The target is an Asn/Gln amidotransferase domain-containing protein from an Actinomycetes bacterium.

Target sequence: MRSEVVRVLVADRTSVMLFEGAVAAGADPAPAATWITQDVAALRNAAGSDGALTAGHVADIVHLVADGTISGAGAKQALEDAFVSGAAIPEIVDSLQLKQVSDAGALGVFVDQVIDEHPDVVEKFRGGKDGVIGFLVGQLMQKAGGAANPKVAQELLRERLQG

Starting minibinder: HLTKPQKVNNVGTNADYLKEQIKVLEKEDADEKDKKELKKLYDEFDKLAKEFDKMENKPGFSLYMSDEEYDTLKNYLDQMMATMKKIIDESSN

Predicted complex (target, then binder):
């Protein structure tokens, strides 16, 4: 029997309730268990309390990381805030500005700038050197302050450069 | 302007992306010295980022990156981008 899993389920009702509630809300069980046994447990130990966390908070964290809305580092920050404030994860993500940028309109400005600034790399890409697109994505991410979702940035660059 | 949480997120995302681009550029017809330099820059960046991460994960502290730590890692990202451009310029059409 896996002693760590048994220890989590037996150790306290809060961890069991958070896990069962998060899974009931649609969270993938493996990441939910990881968040509960690692980051949530650390917060509870440091505070000496359960804080204001709910199963809904855990489920939102799992969903937003899985769909690329926030990074793992951003998720930790949102969870720490929610532990104290009890505020909804989407509200915390907005207030701390943790969302990765995936909006095609916002990224389109940077796409145009990168293309204009690197005509030599664009020429190589159009000439069949597909792999050089990674340099253009990297430049776009630098212009967007690193907040750009690189998968979306690449899709937009490919779209714009297809003739 | 980036907030400190945004700085942590952005360095990590950029690093993960560039790690994959190093593998792509290994296939380019370019000077092996420059390919080795790019890999060395990534390895040094990764080592520093892990050291900074250990310090920021101490109990009772949020996940923030100091301005100095951010500038250090950002300088490595800039050097990697410059070396990537050099590799691309060297490669044949």
């Amino acid at each position: 029997m896996r002693s760590e899993v048994v220890r989590v389920l037996v150790a306290d009702r809060t961890s069991v309730m958070l896990f069962e509630g998060a899974v009931a809300a649609g969270a993938d069980p493996a990441p939910a268990a990881t968040w509960i046994t690692q980051d949530v447990a650390a917060l509870r130990n440091a505070a000496g309390s359960d804080g204001a966390l709910t199963a809904g908070h855990v489920a939102d964290i799992v969903h937003l990381v899985a769909d690329g809305t926030i990074s793992g580092a951003g998720a930790k920050q949102a969870l720490e805030d929610a532990f104290v404030s009890g505020a909804a994860i989407p509200e915390i993500v907005d207030s701390l500005q943790l969302k990765q940028v995936s909006d095609a309109g916002a990224l389109g400005v940077f796409v145009d700038q990168v293309i204009d600034e690197h005509p030599d790399v664009v020429e190589k890409f159009r000439g069949g050197k597909d792999g050089v697109i990674g340099f253009l994505v990297g430049q776009l991410m630098q212009k967007a302050g690193g907040a750009a979702n690189p998968k979306v940035a690449q899709e937009l660059l490919r779209e714009r450069l297809q003739g | 302007h980036l907030t400190k949480p945004q700085k942590v997120n952005n360095v990590g995302t950029n690093a993960d992306y560039l790690k994959e681009q190093i593998k792509v550029l290994e296939k380019e017809d370019a000077d092996e010295k420059d390919k080795k330099e790019l890999k060395k820059l990534y390895d040094e960046f990764d080592k520093l980022a892990k050291e900074f991460d250990k310090m920021e994960n101490k109990p009772g502290f949020s996940l923030y990156m100091s301005d100095e730590e951010y500038d250090t890692l950002k300088n490595y990202l800039d050097q990697m981008m410059a070396t990537m451009k050099k590799i691309i310029d060297e490669s044949s059409n």

Nothing here was measured: every structure and every effect on binding is a model's prediction.

What does N14M + G60L do to binding?

Result: It enhances predicted binding, and both changes enter the baseline. In the binder's first helix, Asn14 only grazes target Met141 and Gly146, whereas Met14 lies against Gly138, Met141 and Gln142. In a binder loop, Leu60 reaches target Ala46 where glycine had no lasting contact. Binder Asp78 also gains a hydrogen bond to target Gln142. Both new side chains plausibly bury more nonpolar surface, but their contributions cannot be separated here.

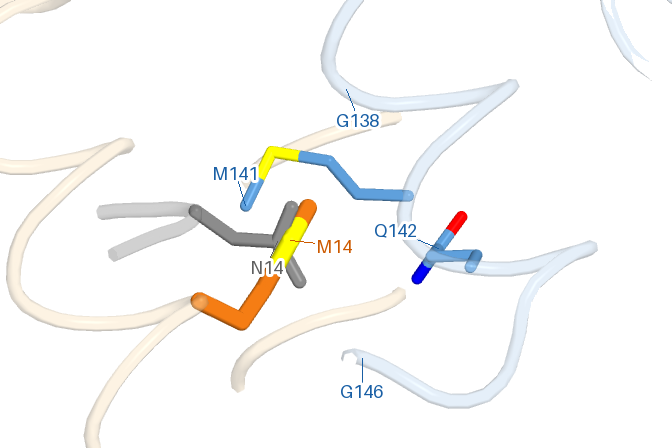
N14M, with the old side chain in gray, the new one in orange, and target Gly138, Met141, Gln142 and Gly146 in blue. In every panel, a dashed line is a polar contact in that particular model; the text follows the consensus of the predictions, so the two can differ.

Would P5R help or hurt the interaction with the target?

Result: Hurt, the model predicts, so Pro5 stays. Near the start of the binder's first helix, this proline rests on target Leu96 and hydrogen-bonds through its backbone to target Gln77. Arginine bonds to Gln77 and touches Leu98 instead of Leu96, while binder Gln6, Val8 and Asn9 each lose a contact. The rigid ring may help seat this end of the helix.

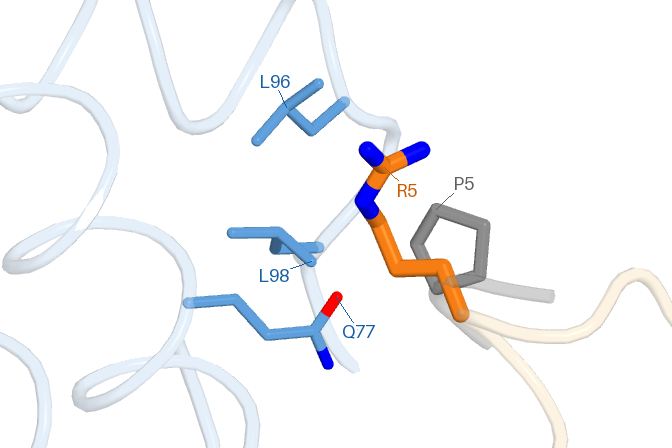
P5R beside target Gln77, Leu96 and Leu98.

Does L2P + Y17N render the binder less effective at binding the target?

Result: Yes, far less effective in the prediction, and the baseline stands. Binder loop residue Leu2 only brushes target Gly145, so proline has little contact to lose. Tyr17, in the first helix, hydrogen-bonds to the backbone of target Gly134 and covers Gly134, Val137, Gly138, Met141 and Pro150. Asparagine hardly reaches that patch. Losing a broad ring from a surface left open by glycines is the likelier cause, though neither change is tested alone.

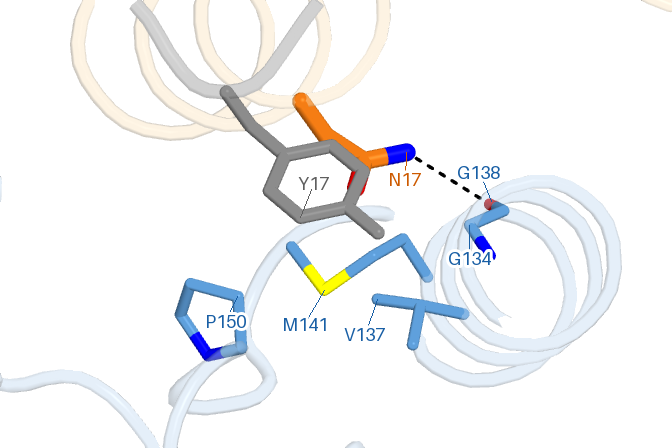
Y17N with target Gly134, Val137, Gly138, Met141 and Pro150.

How does N9W affect binding?

Result: It greatly impairs predicted binding and is dropped. From the binder's first helix, Asn9 hydrogen-bonds to target Ser71, Gln77 and the Gly74 backbone, and touches Leu98. Tryptophan trades all this for contact with target Gly146, and binder Pro5, Val8 and Thr13 lose contacts too. The site appears to need a compact polar group, which a bulky indole cannot mimic.

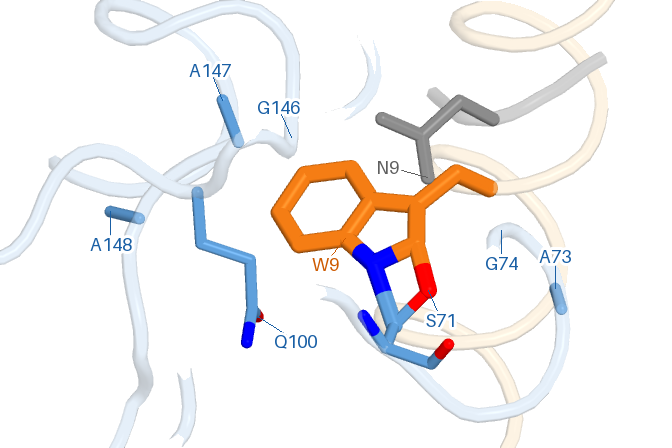
N9W among target residues including Ser71, Gly74 and Gly146.

Would K58R help or hurt the interaction?

Result: Help, according to the model, so Arg58 joins the baseline. Neither lysine nor arginine holds a steady contact with the target from this binder loop, and binder Leu63 loses its packing against target Asp81. The contacts do not explain the gain.

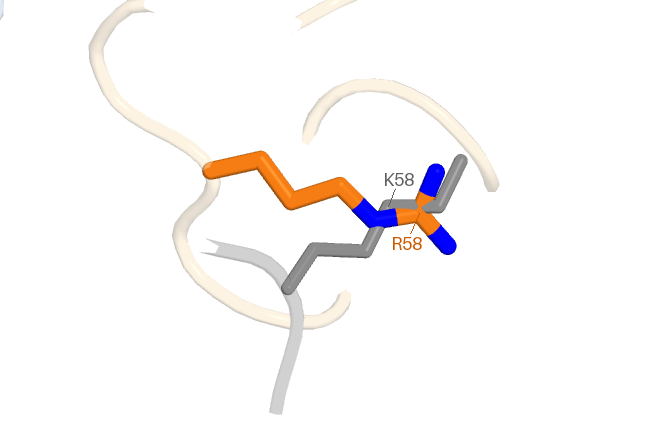
K58R, with the old binder laid onto the new pose and no target residue near enough to draw.

Does E28W + K85A make the binder less effective?

Result: Yes, it is predicted to bind much less well, and neither change is kept. Two salt bridges disappear: from Glu28 in the binder's first helix to target Lys129, and from Lys85 in its third helix to target Asp120. Trp28 lies against target Lys129, Gly131 and Val132, while Ala85 keeps target Phe135 but loses Val121. The new packing seems not to repay the lost charge pairs, although either change could dominate.

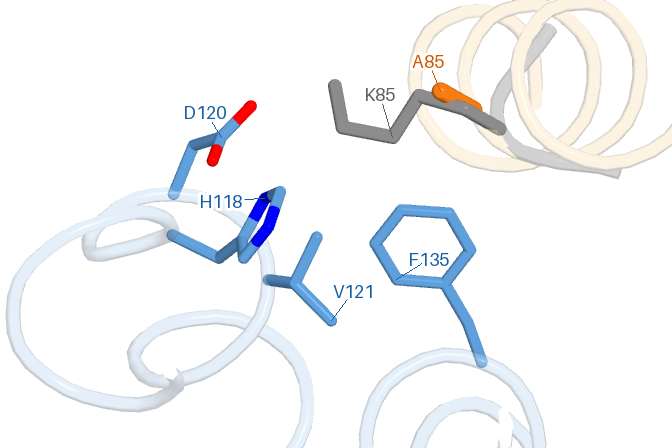
K85A with target His118, Asp120, Val121 and Phe135.

What does V8M + Q21F do to binding?

Result: It sharply impairs modelled binding, leaving the baseline as it is. In the binder's first helix, Val8 normally meets target Gln77, and Gln21 meets target Gly134. The model cannot place this variant reliably, so its contacts are unknown. Crowding by either larger side chain is only a guess.

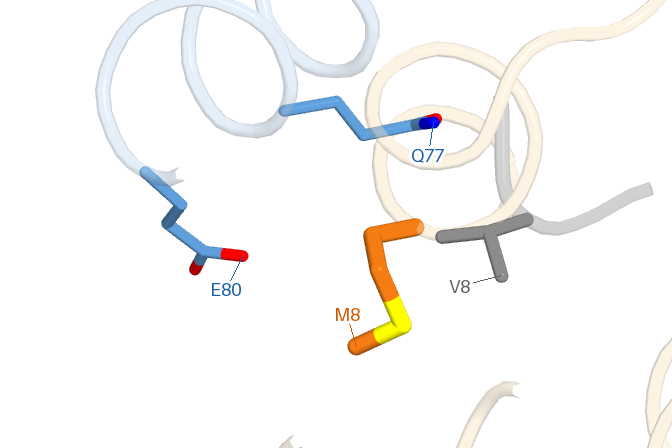
V8M near target Gln77 and Glu80, with the variant laid onto the earlier design's pose.

Would L77A help or hurt the interaction with the target?

Result: Hurt, and by a large predicted margin, so Leu77 remains. In the binder's third helix, leucine and alanine alike make only glancing contact with target Gln142. Yet binder Thr13 loses its packing with target Ser71, and binder Met14 with target Gly138 and Gln142. The leucine may brace the binder's helices so that other residues meet the target.

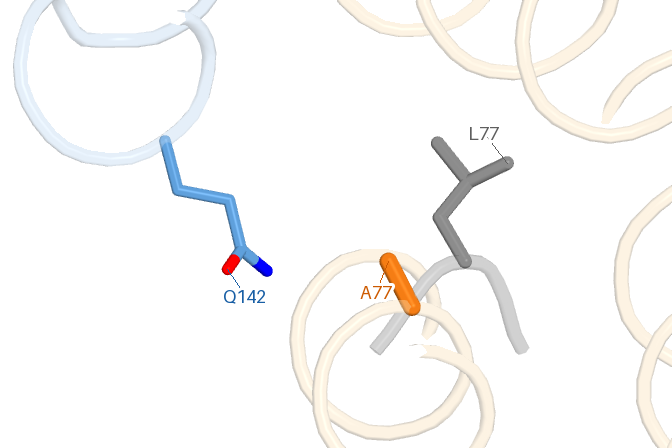
L77A beside target Gln142.

Does N10P render the binder less effective?

Result: Yes, far less effective by the model's estimate, and the change is discarded. Asn10, in the binder's first helix, hydrogen-bonds to the backbone of target Gly145 and sits against Gly146. Proline merely skims both, and binder Pro5 and Gln6 lose contacts as well. Lacking both a side-chain amide and a backbone NH, proline cannot make that bond and probably distorts the helix.

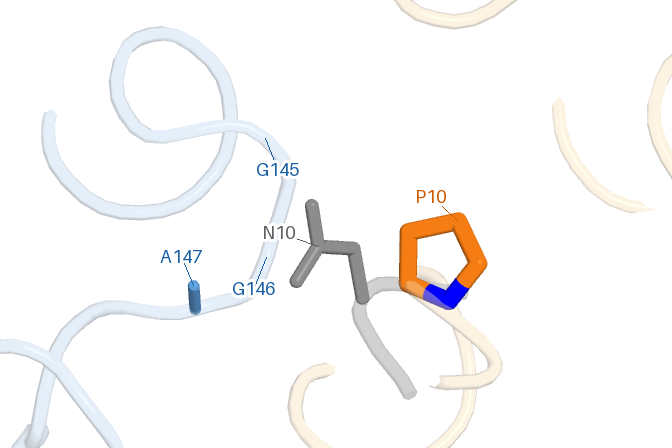
N10P with target Gly145, Gly146 and Ala147.

What effect does L77S have on binding?

Result: It strongly impairs predicted binding and is not kept. Like leucine, serine at this third-helix position scarcely meets target Gln142. Binder Thr13, Met14 and Tyr17 lose packing with target Ser71, Gly138 and Pro150, respectively, although Tyr17 gains a hydrogen bond to the Gly138 backbone. Since alanine fares similarly, the binder seems to need nonpolar bulk here for internal support.

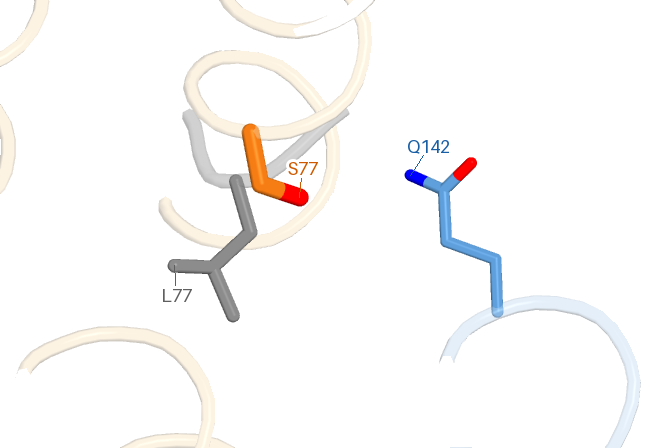
L77S beside target Gln142.

Would E28Q + D78F help or hurt the interaction?

Result: Hurt, severely in the prediction, so the baseline holds. Glutamine removes the charge that first-helix Glu28 pairs with target Lys129. Phenylalanine removes the group through which third-helix Asp78 hydrogen-bonds to target Gln142. Either loss could matter, but no trustworthy arrangement of the complex emerges, and the cause stays uncertain.

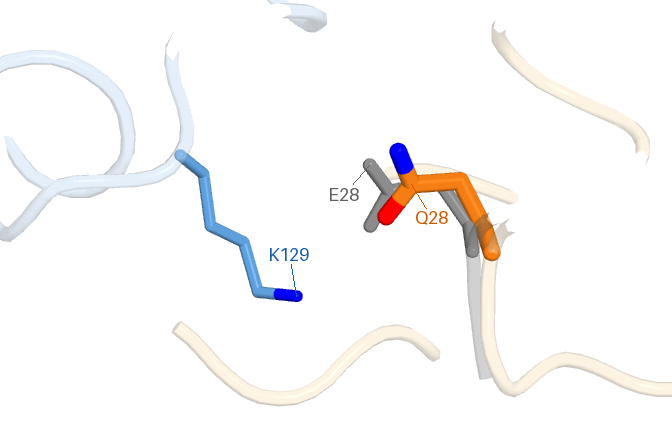
E28Q near target Lys129, with the variant laid onto the earlier design's pose.

Does V8H + M84T leave the binder less effective at binding the target?

Result: Yes, much less effective as modelled, and both changes are dropped. His8 in the first helix still meets target Gln77, and Thr84 in the third still meets target Phe135. A few contacts appear elsewhere, but binder Thr13, Met14 and Tyr17 lose the same packing as with L77S. Replacing nonpolar side chains with more polar ones may shift the helices, though neither change can be singled out.

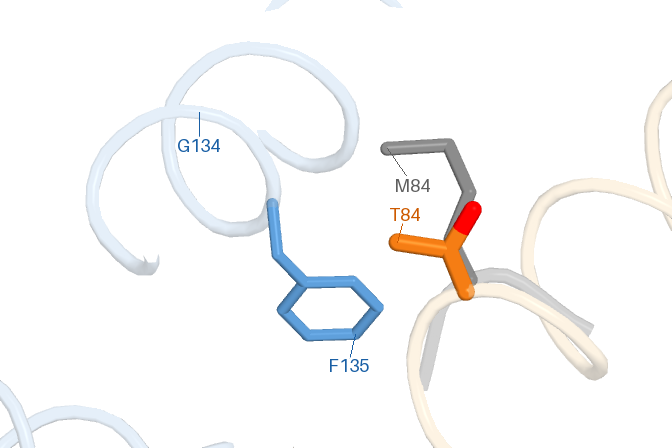
M84T with target Gly134 and Phe135.

What does V8N do to binding?

Result: It greatly impairs predicted binding, so Val8 stays. Valine lies against target Gln77 from the first helix, while the asparagine variant cannot be positioned with confidence. Methionine and histidine here also came with large setbacks, but only this variant isolates the position. A compact nonpolar side chain seems to suit it.

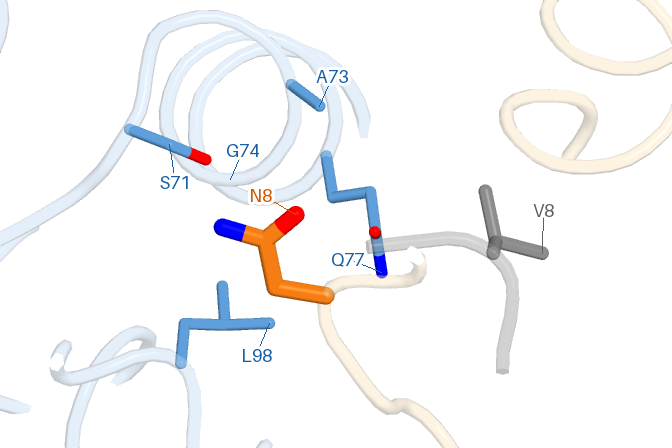
V8N near target Ser71, Gly74, Gln77 and Leu98, with the variant laid onto the earlier design's pose.

Would H1S + E56S help or hurt the interaction with the target?

Result: Help, the model predicts, and both changes enter the baseline. Binder position 1 has no lasting target contact before or after. In the second helix, Ser56 just brushes target Lys76, where Glu56 had no steady partner. Binder Gln6 gains packing with target Leu96 and a hydrogen bond to Gln97, and binder Asn9 settles against target Gly74. Other contacts go, including binder Tyr17's bond to the target Gly134 backbone. The benefit looks indirect and cannot be assigned to either serine.

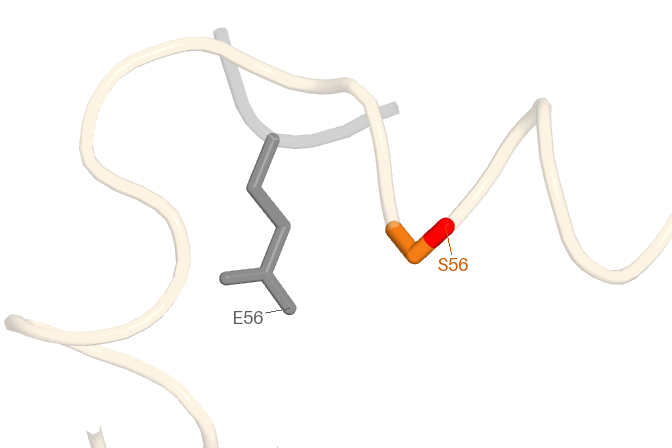
E56S, with the old binder laid onto the new pose and no target residue near enough to draw.

Does L60Q render the binder less effective?

Result: Yes, less effective in the prediction, so Leu60 is retained. In the baseline, this loop leucine nestles against target Leu43 and Glu80, and its backbone hydrogen-bonds to Glu80. Glutamine only grazes target Val84, and the contacts just gained by binder Gln6 and Asn9 vanish as some earlier ones return. Together with the earlier move away from glycine, this suggests that a nonpolar side chain anchors the loop.

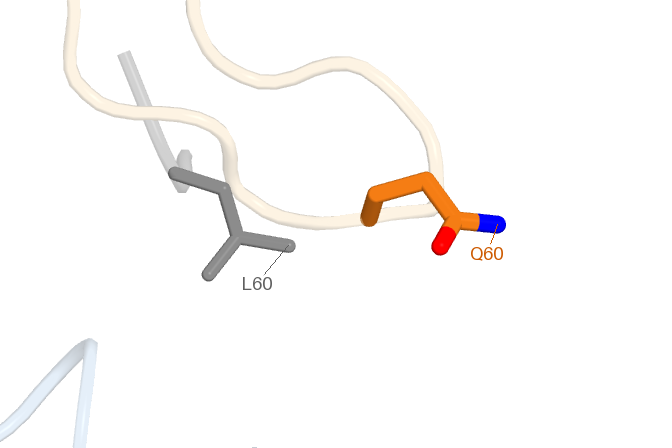
L60Q, with the old binder laid onto the new pose and no target residue near enough to draw.

The best design overall carries H1S + N14M + E56S + K58R + G60L. It is predicted to bind far better than the starting design, and its interface is modelled with confidence.

Final sequence: SLTKPQKVNNVGTMADYLKEQIKVLEKEDADEKDKKELKKLYDEFDKLAKEFDKMSNRPLFSLYMSDEEYDTLKNYLDQMMATMKKIIDESSN

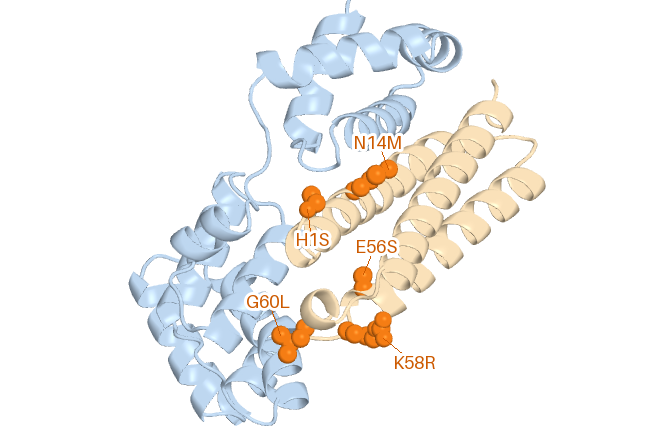
The whole final complex, with the target in pale blue, the binder in pale orange and the side chains that differ from the start as orange spheres.

What does this target want from a binder?

Along the binder's first helix, the predictions favor rigid Pro5 against target Leu96, compact nonpolar Val8 against target Gln77, and small amides at positions 9 and 10 to hydrogen-bond with target Ser71 and the Gly74 and Gly145 backbones. Further along, they favor nonpolar Met14 and aromatic Tyr17 covering the target surface around Gly134, Gly138 and Met141.

In the third helix, the favored design gathers nonpolar Met81, Met84 and Ile88 around target Phe135, and pairs Asp78 with target Gln142 and Lys85 with target Asp120. Evidence for binder positions 28, 78, 84 and 85 comes only from paired changes, and Glu28 ends up bonding to the target Gly131 backbone rather than Lys129. The predictions also favor leucine at binder positions 60 and 77, apparently as loop anchor and internal brace, and, for unclear reasons, Arg58 and the Ser1 and Ser56 pair.

They disfavor bulk at binder position 9, proline at 10, arginine at 5, polar amides at 8 and 60, and small side chains at 77, even though that position scarcely reaches the target.